# Side-chain swaps in a nanobody against Halomonas glutaredoxin 1

The target was glutaredoxin 1 from Halomonas.

Target sequence: MLLAKASQLRHNGRNFLLKAYYFKGALPMFVVIFGRMSCPFCVRAKQLADHLESTGKIEGYRYVDMPTEGVTKEDIAKTAGKPIHTVPQIFVDQQHIGGFTEFDHYVRNKQLLAS

Starting nanobody, numbered sequentially: QVQLVESGGGSVQAGGSLRLSCAASGNTSSISNFGWFRQAPGKEREGVAALDVRFRLAYYADSVKGRFTVSLDNAKNTVYLQMNSLKPEDTALYYCAARTGRAPLGSLEAEKYDYWGQGTQVTVSA

Predicted complex (target, then binder):
């Protein structure tokens, strides 16, 4: 992910802006996790997001403890646009990703884990 | 006391893009939700997009999903509506709205909002 690919910028300044925009878009990422701390997958999701934040891979995250915040699965379903039956439920940059398995897959597909 | 000022409206051809801005002032730290609404001539006002500030989550009307994006610049207390792939049916007066206190996720109901801007006109020609 080097700006050396931007060497094609002299061909098209739009290509440089697109590359810079894409690079910035990959960095400023915000994660929202709805769950309960009594739920093991919720804990794992929080730990993954915390790791990503600590290594600078995401802008930040918010863990929403549903009982404390008064958030129901119905509330989440309205936001996600589909029925919600399990926790955790994870959103990345306002996009519903799914549960922990989907979040882990998303993170790996974006290559956000430190080697 | 919250004041909202919209800007960025105008005329574009179908397929074009516009970015609306809504600058908030006053007691902005109390704002829990922002909303964008629109009203076309002869139609009822409808919710377009909403943003829950606490959770940084957005909700969109089906008619604009995939084309419109709401975002917030906390440093400037400004919410944006990026409108892409505009269609003639998007022609309307667009309003920014804000709610203080706790609010449900993804609300596009106008009666939930306490503060309103004066509106900015968006006109999309065929």
């Amino acid at each position: 992910m080097l700006l050396a690919k931007a060497s094609q910028l002299r061909h098209n300044g739009r290509n440089f802006l697109l590359k810079a925009y894409y690079f910035k878009g990959a960095l400023p990422m915000f994660v929202v996790i709805f769950g309960r701390m009594s739920c093991p997958f919720c804990v794992r999701a929080k730990q993954l997001a915390d790791h990503l934040e600590s290594t600078g891979k995401i802008e930040g995250y918010r863990y929403v403890d549903m009982p404390t915040e008064g958030v129901t699965k119905e509330d989440i379903a309205k936001t996600a646009g589909k029925p919600i039956h399990t926790v955790p439920q994870i959103f990345v940059d306002q996009q519903h990703i799914g549960g922990f398995t989907e979040f882990d897959h998303y993170v790996r597909n974006k290559q956000l884990l430190a080697s | 006391q919250v004041q909202l000022v919209e800007s960025g409206g105008g005329s574009v051809q179908a397929g074009g893009s516009l970015r609306l801005s809504c600058a908030a002032s006053g007691n902005t730290s109390s704002i829990s939700n922002f909303g964008w609404f629109r009203q076309a001539p002869g139609k009822e006002r409808e919710g377009v997009a909403a943003l829950d500030v606490r959770f940084r989550l957005a909700y969109y009307a089906d008619s604009v999903k995939g084309r419109f994006t709401v975002s917030l610049d906390n440093a400037k207390n400004t919410v944006y509506l990026q409108m892409n792939s505009l269609k003639p049916e998007d022609t309307a007066l667009y309003y920014c709205a804000a709610r203080t206190g706790r609010a449900p996720l993804g609300s596009l109901e106008a009666e939930k909002y306490d503060y309103w801007g004066q509106g900015t006109q968006v006109t999309v020609s065929a």

All structures and effects on binding described here were computed, not measured, and reflect a prediction model's assessment of the interface.

## 1. L57A

The first round shortened L57, a nanobody CDR2 residue that lay against target F34, T79 and F91. Predicted engagement was reduced relative to the starting design, which remained the baseline. No reliable pose emerged, probably because alanine could not reach the aromatic rings on the target's strands.

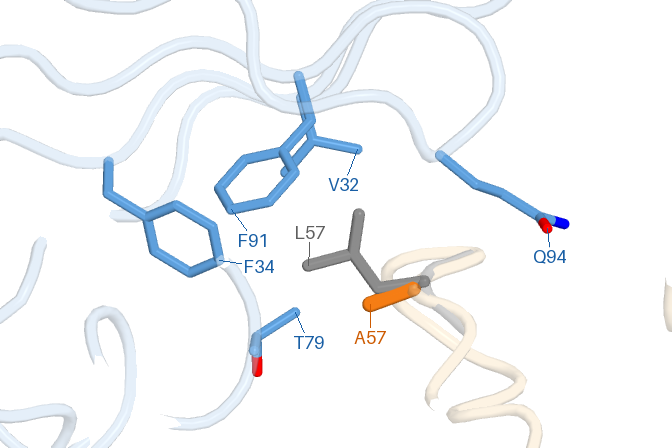
L57A overlaid on the earlier pose, with the old side chain gray, the new one orange and target residues, including F34, T79 and F91, blue. Only one of the repeated predictions is pictured each time, with dashes for its possible hydrogen bonds; the text goes by what most predictions agree on, which may be fewer bonds.

## 2. F55D

Aspartate replaced a CDR2 ring that touched target F34, R62, V64 and V71. The swap made for a worse predicted binder and was dropped. The model could not place this variant with confidence, suggesting that the largely nonpolar patch disfavored a buried charge, even with target R62 nearby.

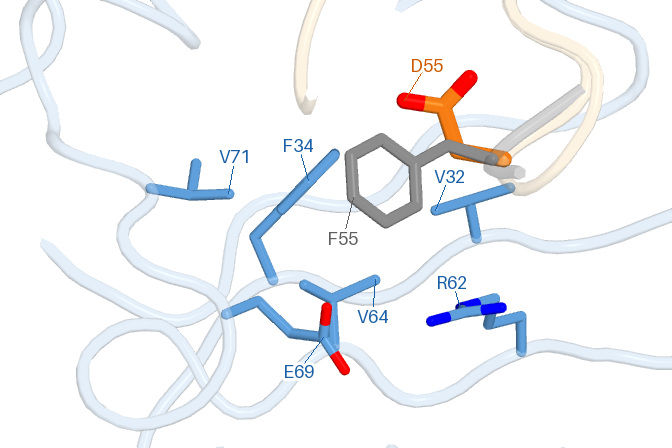
F55D overlaid on the earlier pose, beside target F34, R62, V64 and V71.

## 3. D52E, F55I and G106F

Of the residues swapped here, F55 touched target F34, R62, V64 and V71, whereas D52 and the CDR3 residue G106 had no persistent partner. With all three swaps present, the binder's hold was predicted to tighten greatly, and this became the baseline.

I55 met target V32, F34 and R62, F106 lay against the helical target residues D75, K78 and T79, and E52 remained unengaged. Nanobody L57 also reached target Q94, L105 reached V71, and A58 gained a backbone hydrogen bond to T79. The new ring plausibly buried surface that glycine had left open, although this round did not separate the swaps' contributions.

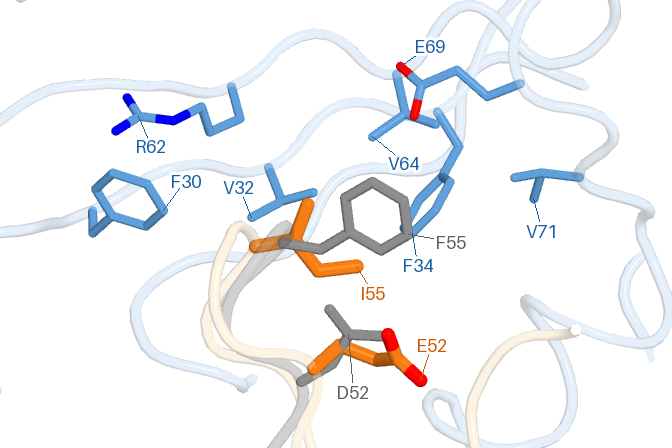
F55I and D52E, shown with target V32, F34 and R62.

## 4. A58T

Threonine replaced A58, which made a backbone hydrogen bond to target T79. Predicted engagement improved, and the swap joined the baseline. T58 kept the same bond, so the contacts did not explain the gain.

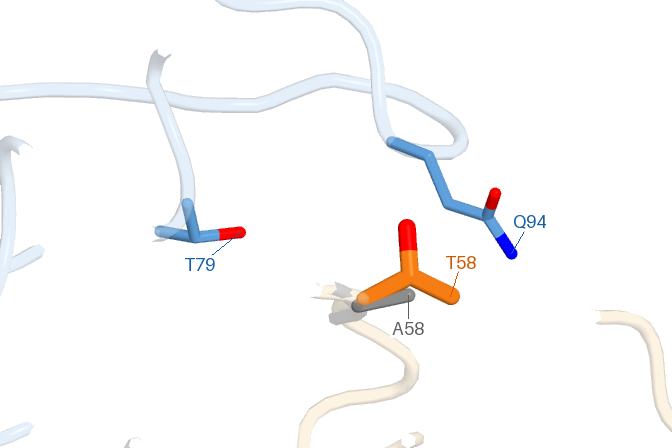
A58T beside target T79 and Q94.

## 5. I55A, L105A and F106L

This round trimmed I55, which touched target V32 and F34; L105, which touched V71; and F106, which touched D75, K78 and T79. The combination made for a much worse predicted binder and was discarded. The pose changed, A55 only grazed the target's strands, and neither A105 nor L106 held a contact. Lost nonpolar bulk was the likely cause, but no single swap could be blamed.

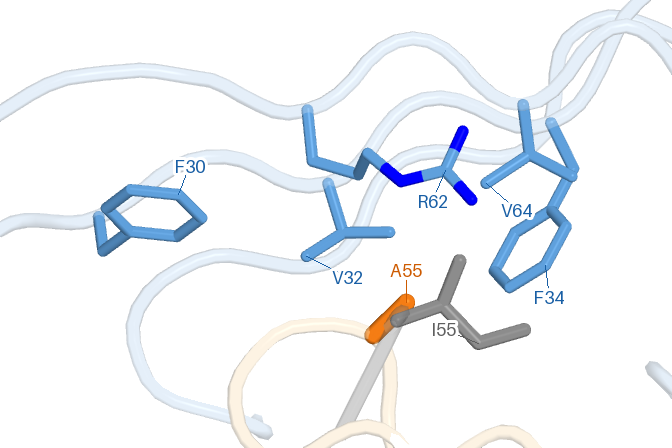
I55A beside target V32, F34, R62 and V64.

## 6. L105D

Aspartate replaced the CDR3 leucine resting on target V71. With this swap, the hold was expected to loosen sharply, so leucine stayed. D105 found no lasting partner, and nanobody Y59 lost target K78, although neighboring P104 reached target E69 and V71. A carboxylate probably suited neither the nonpolar valine nor its acidic surroundings.

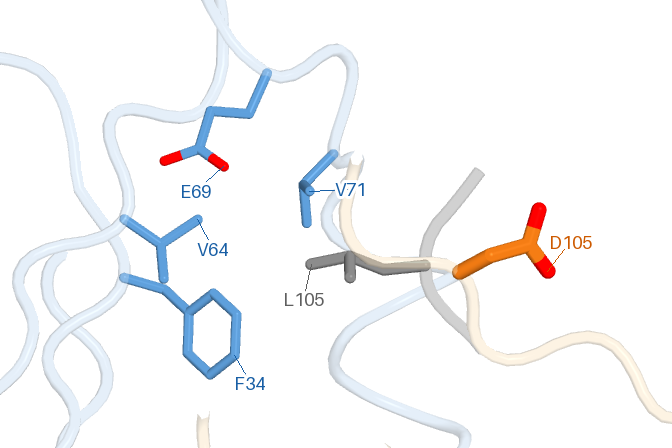
L105D near target F34, V64, E69 and V71.

## 7. Y59F, L105I and F106P

Before these swaps, nanobody Y59 touched target K78, L105 touched V71, and F106 covered D75, K78 and T79. Predicted engagement fell far below the baseline, which was retained. F59 met target K78 and T79, I105 shifted to D75, and P106 merely brushed T79. Nanobody L57 also lost target V32, T79 and Q94, suggesting that the combination disturbed packing beyond the swapped positions.

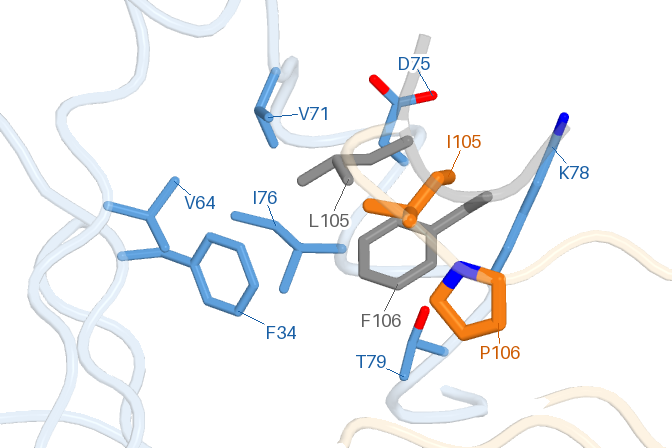
L105I and F106P near target V71, D75, K78 and T79.

## 8. R56K, L57Y and F106Y

Nanobody R56 had touched target F30, formed a salt bridge with E59 and made a backbone hydrogen bond to Q94. L57 had sat among target V32, F34, T79, F91 and Q94, and F106 on D75, K78 and T79. Together the swaps made for a far poorer predicted binder and were not kept. No dependable pose was found. The tyrosines may have crowded close-fitting sites, but their effects could not be separated from that of the lysine.

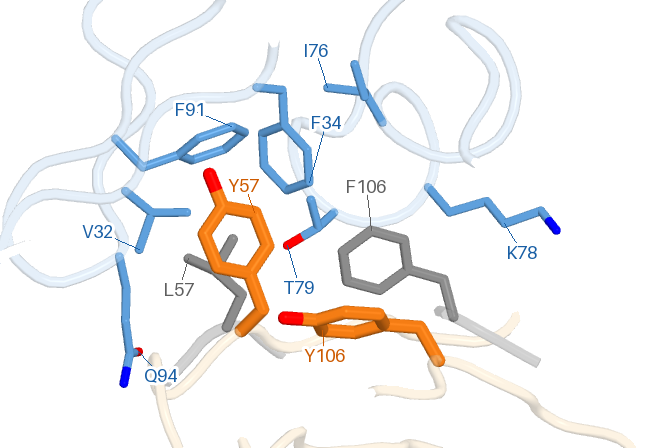
L57Y and F106Y overlaid on the earlier pose, near target F34, K78, T79 and F91.

## 9. A103G

This swap removed the methyl group of A103, a CDR3 residue with no stable target contact. With glycine present, the hold was predicted to tighten, and the variant became the baseline. G103 was likewise unengaged, and the only addition was a like-charge approach between nanobody R54 and target R62, which would not explain a gain. Glycine's backbone freedom may have eased strain in the loop.

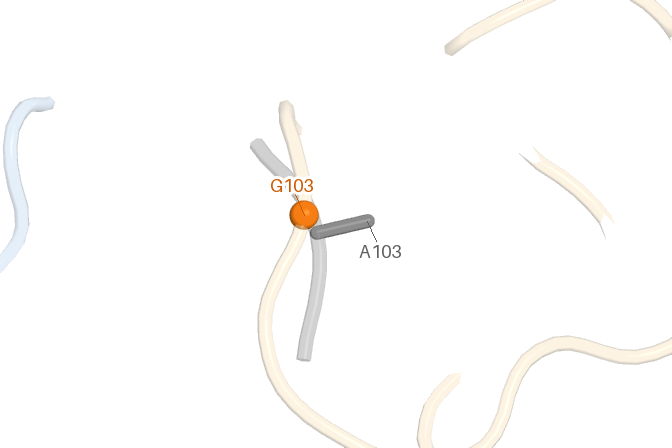
A103G, with no target residue close enough to draw.

## 10. T100V

Valine replaced T100, another CDR3 residue without a persistent target partner. Predicted engagement was comparable to the baseline, and threonine was retained. V100 also stayed clear of the target, presumably leaving the exchange of hydroxyl for methyl with little to affect.

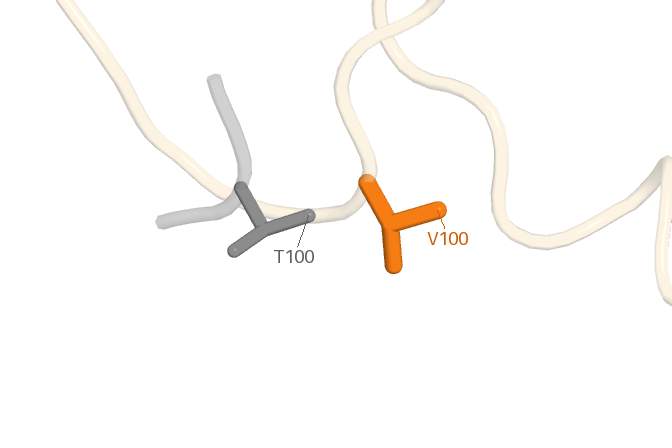
T100V, with no target residue within drawing range.

## 11. L57I

L57, nestled among target V32, F34, T79, F91 and Q94, was exchanged for its isomer. This made for a much worse predicted binder, and leucine stayed. I57 kept those partners except Q94, but nanobody R54 lost its salt bridge to target E69, I55 lost F34, and F106 lost K78. Meanwhile, L105 gained target E69, and F106 gained F34 and V71. Branching nearer the backbone may have forced a less favorable fit across the interface.

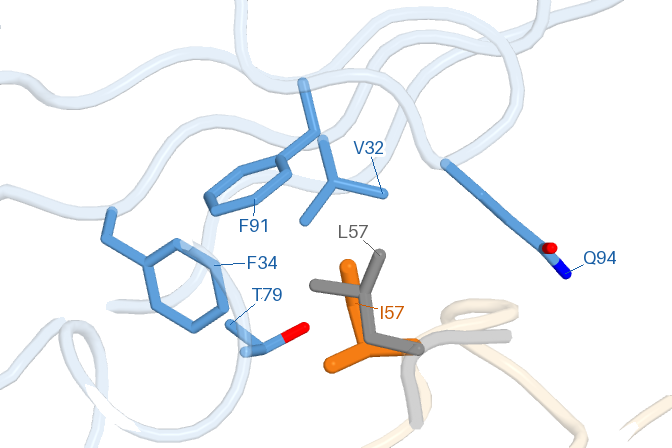
L57I among target V32, F34, T79, F91 and Q94.

## 12. F106Y

This round added a hydroxyl to the ring lying on target D75, K78 and T79. With tyrosine present, the modelled hold loosened markedly, and the swap was dropped. The pose became uncertain, perhaps because the hydroxyl lacked room or a hydrogen-bonding partner.

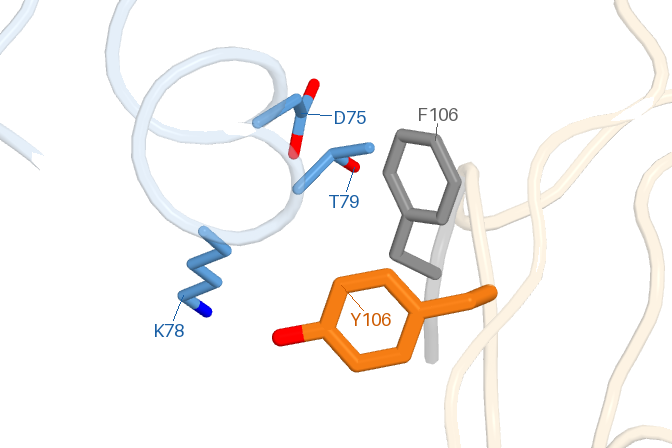
F106Y beside target D75, K78 and T79.

## 13. F106M

Flexible methionine replaced the same ring on target D75, K78 and T79. Predicted engagement was greatly reduced, leaving the baseline unchanged. M106 touched target F34 and D75, while nanobody L57 lost target V32 and T58 lost its bond to T79. A thin chain apparently could not reproduce the ring's broad contact with the helix.

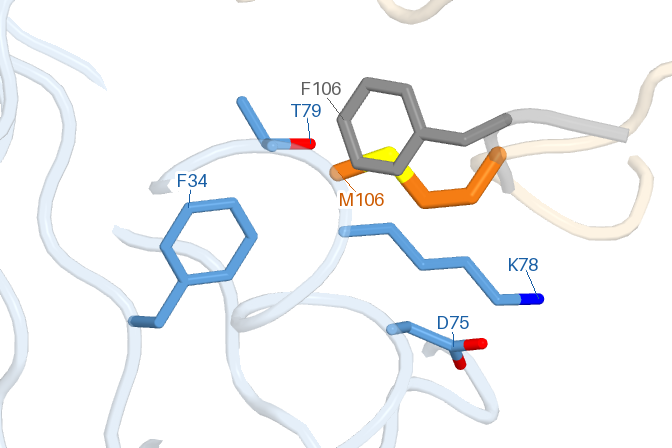
F106M beside target F34, D75, K78 and T79.

## 14. R56F, T58D and F106W

In the baseline, R56 engaged target F30, E59 and Q94, T58 bonded to T79, and F106 covered D75, K78 and T79. The three swaps made for a far weaker predicted binder and were discarded. No trustworthy placement resulted. Removal of the salt-bridging charge, an added carboxylate and an oversized ring were all possible contributors.

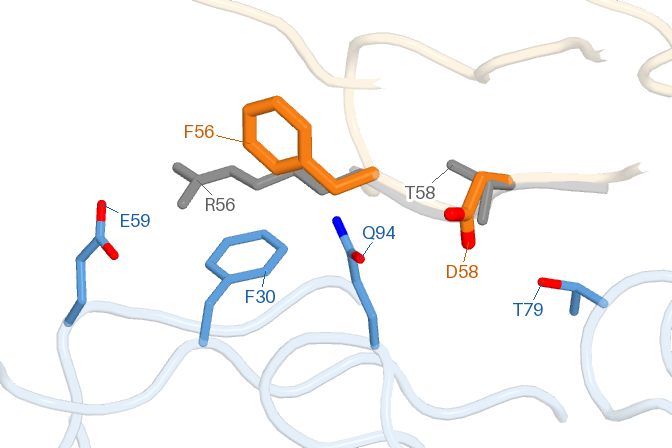
R56F and T58D overlaid on the earlier pose, near target F30, E59, T79 and Q94.

## 15. L57Q

Glutamine replaced the leucine contacting target V32, F34, T79, F91 and Q94. With it, the hold was expected to loosen substantially, so the baseline stood. The nanobody adopted another pose, in which Q57 touched only target V32. Burying a polar amide against aromatic rings was probably too costly.

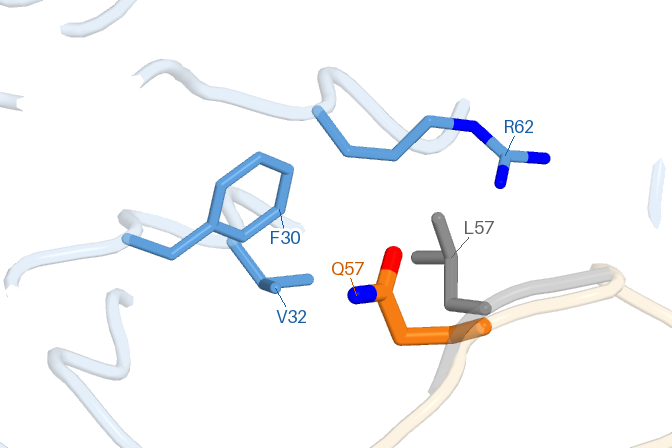
L57Q with the old binder overlaid on the new pose, near target F30, V32 and R62.

## 16. F106L

Leucine replaced the ring on target D75, K78 and T79, this time without accompanying swaps. Predicted engagement dropped steeply, and phenylalanine was kept. The model settled on no convincing pose, suggesting that this position needed the ring's shape as well as its nonpolar character.

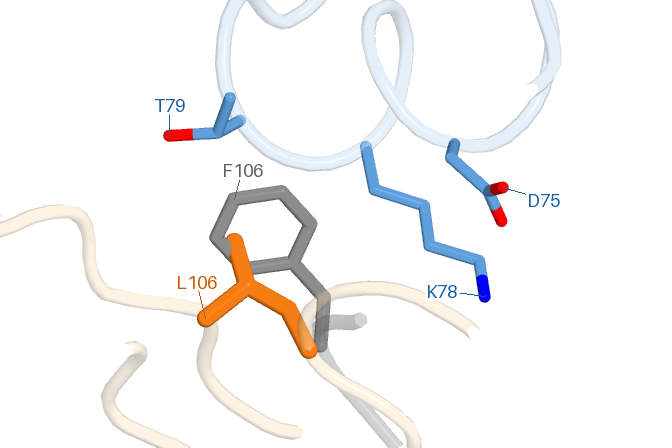
F106L beside target D75, K78 and T79.

## What the predictions favored

The best design arose in round 9 and carried D52E, F55I, A58T, A103G and G106F. It had a confidently modelled interface and was predicted to bind far better than the start.

Final sequence: QVQLVESGGGSVQAGGSLRLSCAASGNTSSISNFGWFRQAPGKEREGVAALEVRIRLTYYADSVKGRFTVSLDNAKNTVYLQMNSLKPEDTALYYCAARTGRGPLFSLEAEKYDYWGQGTQVTVSA

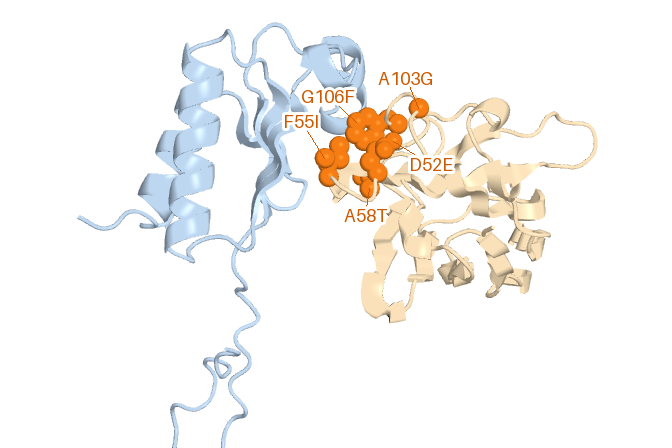
The final complex, with the target pale blue, the nanobody pale orange and side chains that differ from the start as orange spheres.

The predictions favored nonpolar CDR2 side chains against the target's strands, together with a CDR3 ring against the helix bearing D75, K78 and T79. In the nanobody, that meant leucine at 57, a sizeable hydrophobic residue such as isoleucine at 55, and phenylalanine at 106, with L105 covering target V71. Around this core, nanobody R54 and R56 paired with target E69 and E59, and Y59 rested on target K78, although none was tested alone. Threonine at 58 and glycine at 103 each helped, for reasons the contacts left open.

The predictions disfavored aspartate at nanobody positions 55 and 105, and every tested departure from L57 or F106. At those two positions, even conservative swaps, such as a shifted branch or an added hydroxyl, were best avoided.